The surface this nanobody covers is mostly helical. It has a hydrophobic patch of leucine, phenylalanine, valine and tyrosine side chains, a glycine that leaves the helix backbone exposed, and a rim of charged and polar residues. It belongs to an HPt domain-containing protein from Erythrobacteraceae.

The target sequence, which may be one domain of the full protein: MKGRPPVDDPIEEETDPELRALFEQRRQASLDAVDAALASHSIDAEQKQEIAELLHQVTGVAAYFGEADLGERCRVDERRLLQSADQQETRQLLEMLRPRLAGCETPPS

The starting nanobody: QVQLVESGGGLVQPGGSLRLSCAASGFTPDLPLMAWFRQAPGKEREGVSWLFTDFDYATYVDSVKDRFTISRHNANNTVYLQMNMLKPEDTAIYYCAAARYVDGYDLNTGFYYWGQGTQVTVSS

Co-folded model of the target and the binder:
Amino acid sequence: MKGRPPVDDPIEEETDPELRALFEQRRQASLDAVDAALASHSIDAEQKQEIAELLHQVTGVAAYFGEADLGERCRVDERRLLQSADQQETRQLLEMLRPRLAGCETPPS
Amino acid sequence: QVQLVESGGGLVQPGGSLRLSCAASGFTPDLPLMAWFRQAPGKEREGVSWLFTDFDYATYVDSVKDRFTISRHNANNTVYLQMNMLKPEDTAIYYCAAARYVDGYDLNTGFYYWGQGTQVTVSS
Repeated sequence: MKGRPPVDDPIEEETDPELRALFEQRRQASLDAVDAALASHSIDAEQKQEIAELLHQVTGVAAYFGEADLGERCRVDERRLLQSADQQETRQLLEMLRPRLAGCETPPS
Repeated sequence: QVQLVESGGGLVQPGGSLRLSCAASGFTPDLPLMAWFRQAPGKEREGVSWLFTDFDYATYVDSVKDRFTISRHNANNTVYLQMNMLKPEDTAIYYCAAARYVDGYDLNTGFYYWGQGTQVTVSS
């Protein structure tokens, strides 16, 4: 059984700022792709595949940056997106996903 | 079922170089985190280098930074550790390890897939 480190150092999430920047770039790319798809008249399979691939990259490391909930949600949303065939369902999924990627499920404080 | 097999260990003089290889079999998707660990005689096993595979981003403990390089060749599903300017304190069993996902802040934990290890001995 592998343990987790103690969570008593509030600055631990900044231990690798270069990697954090790469993660945030992929998170932003995911958001940009979602926004582009939502702006489209019809969301096609290529757009869904692109978003799913970006979400996959986010899920792999999200917990390292204190975003475990985002990572778990993105893993679920990736599967649902690839299985969706209905435009309405696809749009609803992307609308629910968007605030998680933006880091704001409600207006900022 | 993921299996990792290390090779490339051996005896080398101080200042020399070795390249370790870790061949992965039995898995299809890339794992987001692959790493090399080492265990010196009488010491705890410790991580020395990590590769965040989706970002092609490597990080290292200070003691091996600028001497060791972790890399991956996509075509052959193999991770390497190039070790240069080797010192006697680098003597250890080196293990390849992989995680299905990064599950926390501590890169020394959360690895479920391990190789059997390969011995590196640096001796004058």

All structures here are models, and every verdict on binding is a prediction drawn from a modelled interface, with nothing measured. Residues are numbered sequentially along each chain, without an antibody numbering scheme.

At the start, the binder's CDR2 covers much of the patch. Its F52 rests on target L19 and V61, and its F55 on L19, L22, F23, R26 and V61. Binder Y57 hydrogen-bonds to target D16 and lies against E18, L19 and L22. From CDR3, V102 makes a backbone-to-backbone hydrogen bond with target G60, while V102, Y105 and L107 gather around target Y64. CDR1 places P32 against G60. This design is the first baseline, and any variant that beats the baseline replaces it. Mutations always refer to the binder.

T59→F + G110→D gives a poorer predicted binder. Binder T59, in CDR2, only grazes target D16, and G110 in CDR3 has no stable contact. The variant cannot be placed confidently on the target. A phenyl ring is an unpromising neighbour for a carboxylate, and replacing glycine could strain the loop, but either mutation might be responsible.

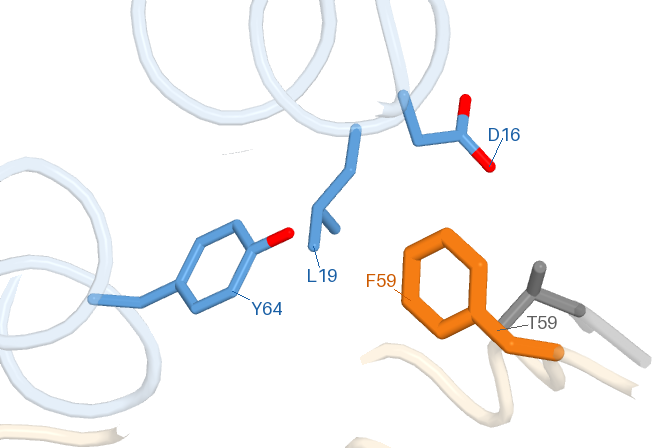
Close-up of T59→F near target D16, L19 and Y64, with the old side chain in gray, the new one in orange and target residues in blue. The close-ups each come from a single predicted structure, whose polar contacts are dashed; the text counts only contacts that most of the models share.

With Y57→K + F111→Q, computed binding goes down sharply. No reliable pose emerges. Lysine could in principle pair with target D16 or E18, but it lacks the flat ring that binder Y57 lays against the leucines. F111, in CDR3, makes no steady contact, though changing it could still affect the loop.

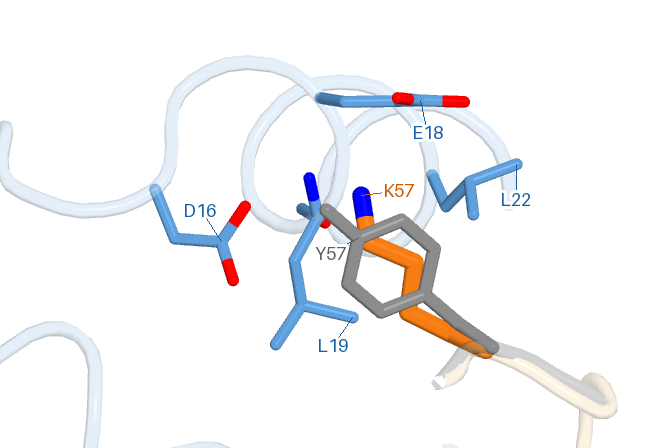
Y57→K laid onto the earlier design's pose, with target D16, E18, L19 and L22.

Y57→D + G110→R underperforms badly in silico. Again the model finds no convincing arrangement. Aspartate removes the ring and brings negative charge toward target D16 and E18, a plausible source of trouble, although the arginine added to CDR3 may contribute too.

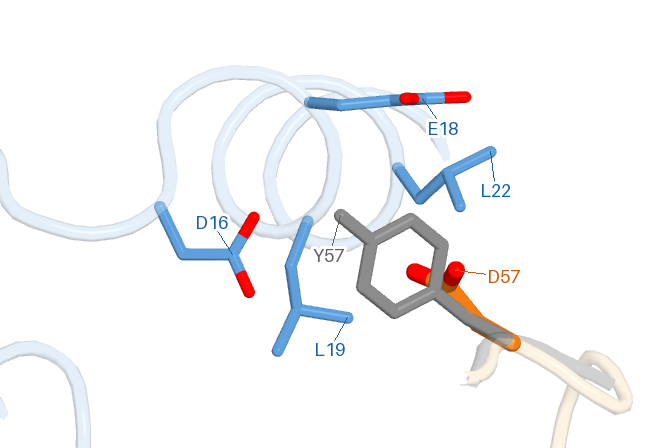
Y57→D superimposed on the earlier pose, beside target D16, E18, L19 and L22.

G104→S makes the modelled interaction stronger, and the variant becomes the baseline. Glycine and serine at this CDR3 position both just brush target A63 and Y64. Elsewhere, binder T59 gains a hydrogen bond to target D16, while binder D54 loses its backbone hydrogen bond to R26 and Y105 comes off G66. Serine may narrow the loop's range of shapes, but this mixed exchange of contacts does not clearly explain the gain.

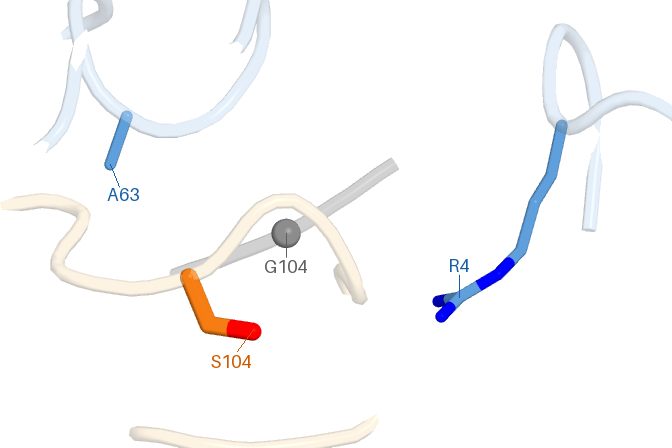
Close-up of G104→S with target R4 and A63.

For Y105→P + F111→P, computed binding goes up, and both prolines are carried forward. Binder Y105, which by now leans on target R4, gives way to a proline that only skims A63, Y64 and G66. Position 111 still has no steady contact, and binder V102 picks up packing against target A63. Proline restricts the backbone, so one or both may help hold CDR3 in a useful shape.

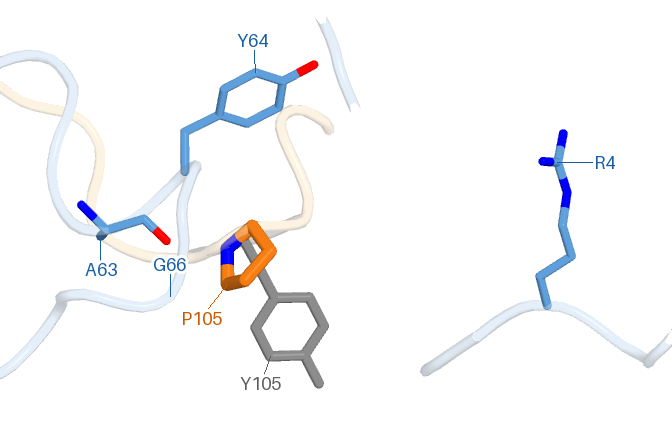
Y105→P shown with target R4, A63, Y64 and G66.

The modelled interaction gets weaker with S104→G + P105→Y. This restores two starting residues while leaving P111 in place. The tyrosine packs on target Y64 and G66, the glycine stays marginal, and binder V102 loses A63. Evidently P111 alone cannot sustain the baseline's performance, and the extra aromatic contact does not make up for losing the serine and proline together.

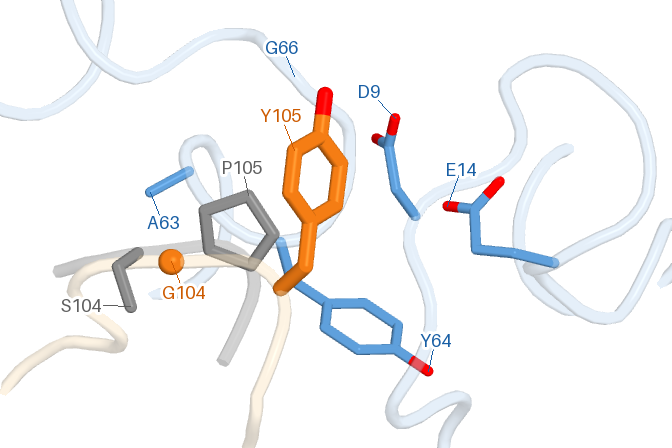
P105→Y and S104→G, with target D9, E14, A63, Y64 and G66.

Y101→I leaves computed binding about level, so the baseline keeps its tyrosine. That CDR3 ring lies against target R75, which isoleucine hardly reaches, and binder V102 again slips off A63. Aromatic rings often sit well against arginine, but neither contact appears essential here.

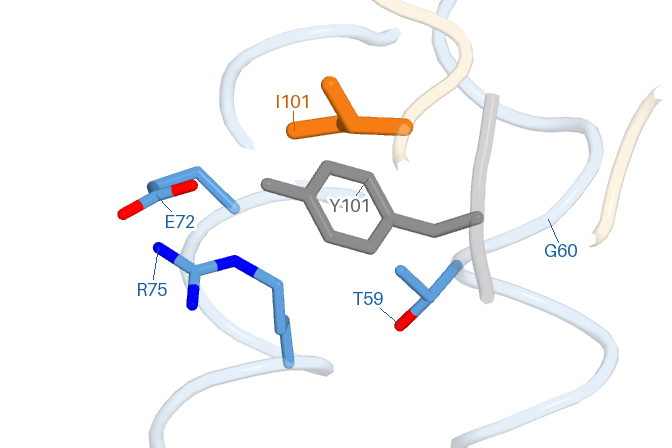
Close-up of Y101→I among target T59, G60, E72 and R75.

D30→F + F55→P is a poorer predicted binder. In CDR1, position 30 keeps its backbone hydrogen bond to target H56 despite the new side chain. In CDR2, F55 spans target L19, L22, F23, R26 and V61, whereas proline reaches only L22. The pose shifts, and binder D54 loses its packing on Q57. Uncovering so much of the hydrophobic patch is the likelier cause, though the two mutations are not separated.

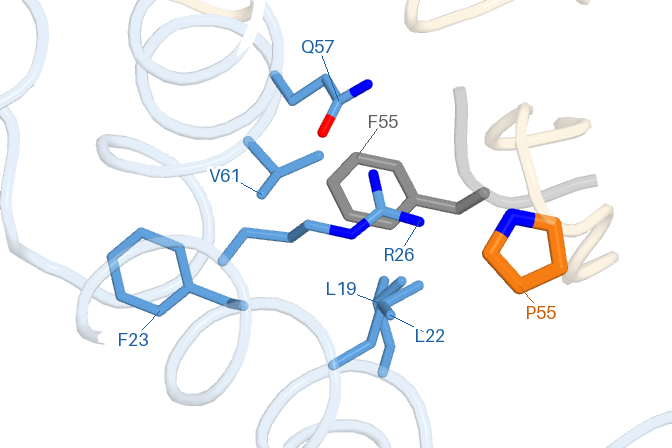
F55→P with target L19, L22, F23, R26, Q57 and V61.

Computed binding falls steeply with F52→Y + L107→Y. In the baseline, binder F52 sits on target L19, V61 and Y64, and L107 also touches Y64. The variant's position on the target is uncertain. Even a modest change adds a hydroxyl that needs room and a hydrogen-bond partner, and these nonpolar contacts may offer neither. Either tyrosine could be the problem.

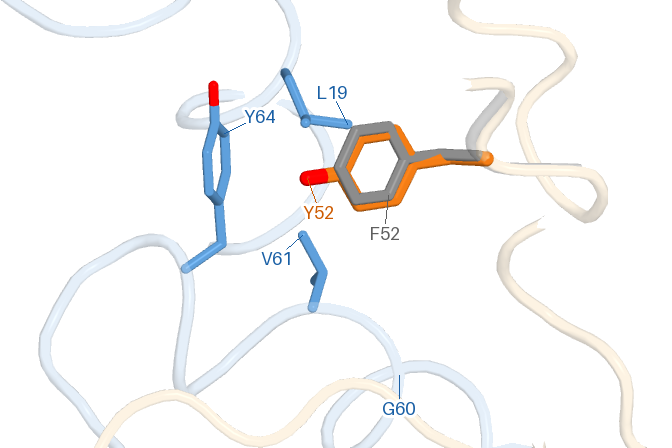
F52→Y laid onto the earlier design's pose, with target L19, G60, V61 and Y64.

Y57→H + L107→Y makes the modelled interaction much weaker. There is no dependable pose to inspect. Histidine keeps a ring, but is shorter and more polar than tyrosine, so it may fail to reach target D16 while also covering L19. L107→Y has now appeared in two large losses, which casts suspicion on extra bulk beside target Y64 without proving it harmful.

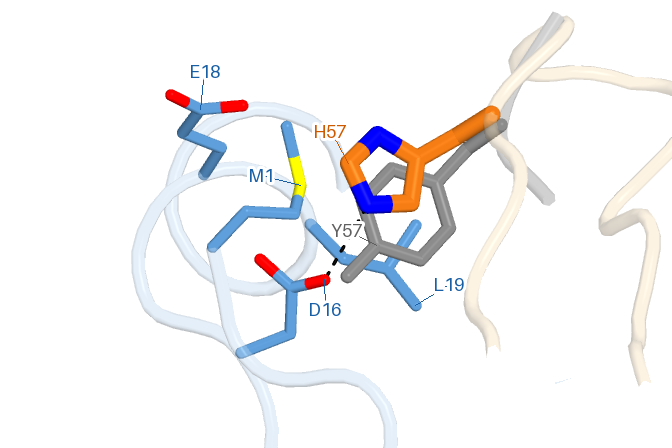
Close-up of Y57→H with target M1, D16, E18 and L19.

P32→N + F52→M is a far poorer predicted binder. Binder P32 had rested on target G60 and F52 on L19, V61 and Y64, and the model now fails to settle on a binding mode. Asparagine brings a polar group to a close approach with the helix, while methionine exchanges a rigid ring for a flexible chain. Both could loosen the fit.

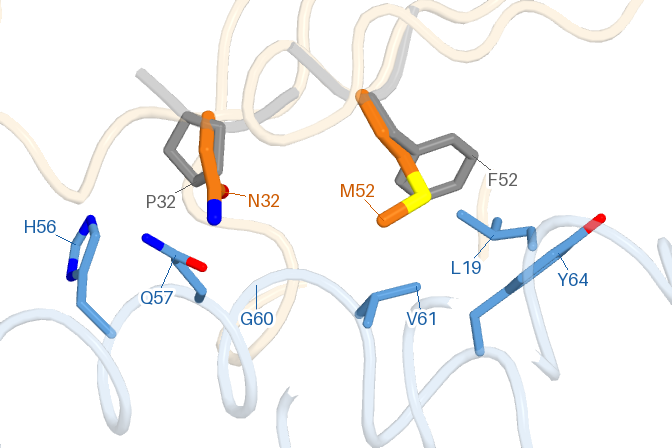
F52→M and P32→N overlaid on the earlier pose, with target L19, H56, Q57, G60, V61 and Y64.

On its own, Y57→K sends computed binding far down. It too leaves the pose unresolved, this time with no second mutation to share the blame. A positive charge near target D16 and E18 is apparently no substitute for a tyrosine that both hydrogen-bonds to D16 and packs against E18 and L19.

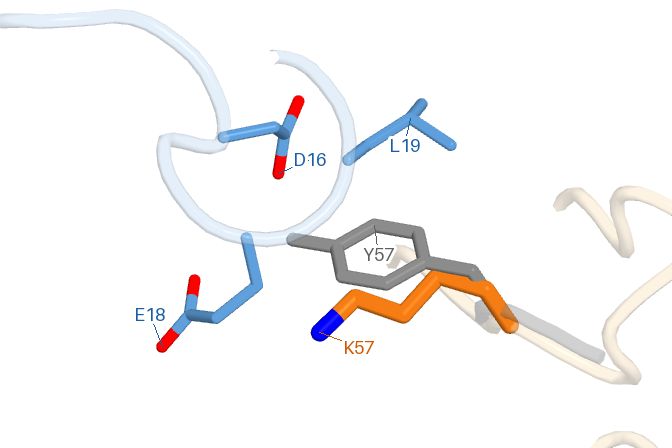
Y57→K placed on the earlier design's pose, next to target D16, E18 and L19.

F52→I + D54→Y underperforms the baseline in silico. Isoleucine keeps the contact with target L19 but gives up V61 and Y64. Tyrosine at binder position 54 adds target H56 to the existing Q57 contact, and binder Y57 loses E18. The pattern suggests that being hydrophobic is not enough at position 52, where phenylalanine bridges two helices, though D54→Y may carry its own cost.

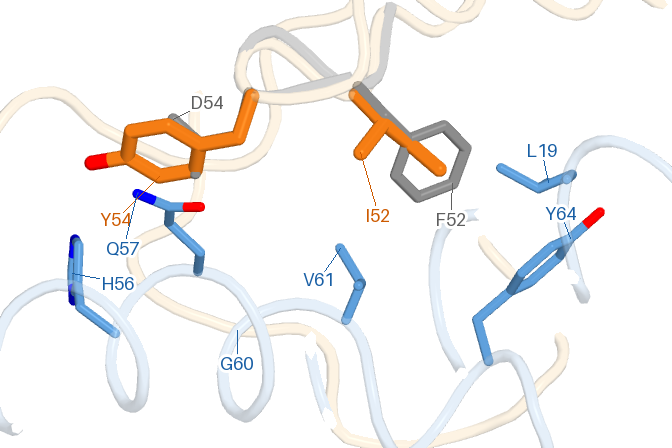
F52→I and D54→Y with target L19, H56, Q57, G60, V61 and Y64.

P32→A + R100→K is a better predicted binder and takes over as the baseline. Alanine rests on target G60 just as proline did. In CDR3, arginine's faint contact with target H56 becomes lysine's faint contact with G60, and binder V102 lets go of A63. Slightly smaller side chains may let the loops settle more comfortably, but the contacts offer no clear explanation and neither mutation can be credited alone.

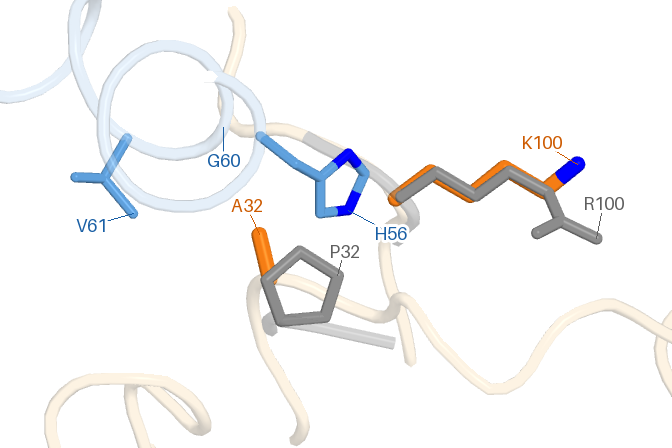
Close-up of P32→A and R100→K with target H56, G60 and V61.

With D103→W + S104→L, the modelled interaction gets much weaker. Binder D103 only brushes target A63, while the tryptophan packs against R75. Leucine stays as peripheral as serine was, and binder Y57 regains target L22. These added contacts do not account for the loss. Two bulky hydrophobic residues may suit this stretch of CDR3 less well than the small polar pair they replace.

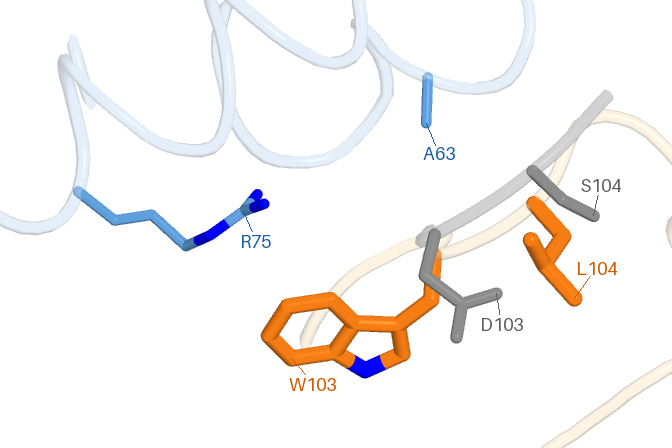
D103→W and S104→L beside target A63 and R75.

Y57→D alone is a far poorer predicted binder. The model cannot dock it with confidence. Repulsion from target D16 and E18 may contribute, but lysine also fares badly here, so the more general explanation is the loss of tyrosine's combined packing and hydrogen bond.

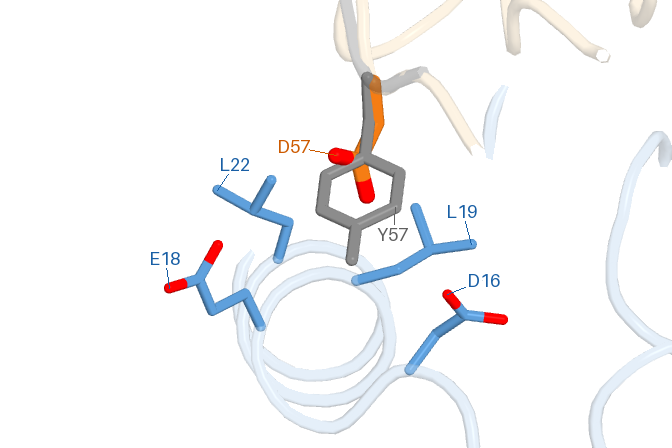
Y57→D laid onto the earlier design's pose, with target D16, E18, L19 and L22.

The best design overall carries P32→A + R100→K + G104→S + Y105→P + F111→P. It far outperforms the starting nanobody in silico, although its predicted interface is only moderately confident.

Its sequence: QVQLVESGGGLVQPGGSLRLSCAASGFTPDLALMAWFRQAPGKEREGVSWLFTDFDYATYVDSVKDRFTISRHNANNTVYLQMNMLKPEDTAIYYCAAAKYVDSPDLNTGPYYWGQGTQVTVSS

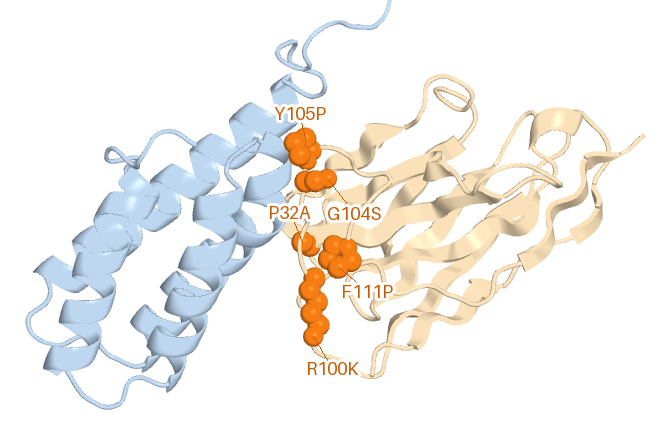
The whole final complex, with the target in pale blue, the binder in pale orange and side chains that differ from the start as orange spheres.

For this target, the predictions favor an aromatic CDR2. Binder F52 bridges target L19, V61 and Y64, F55 fills the patch around L19, L22, F23 and V61, and Y57 pairs packing with a hydrogen bond to D16. The case is firmest for Y57, since the phenylalanines were only changed alongside other residues. Binder T59 adds a second hydrogen bond to D16, while the backbones of D30 and D54 bond to target H56 and R26.

Around target G60 and Y64, the best model uses compact nonpolar side chains: binder A32, L107 and V102, with V102 keeping its backbone hydrogen bond. Position 101 tolerates isoleucine as well as tyrosine. The predicted gains come from residues with little direct contact or small side chains, including serine at 104 and the paired prolines at 105 and 111, which may act through loop shape.

The predictions argue against lysine or aspartate at binder position 57, against giving up the rings at 52 and 55, and against bulky hydrophobic residues at 103 and 104 together. Tyrosine at 107 is also suspect. On this surface, an added contact does not by itself mean stronger computed binding.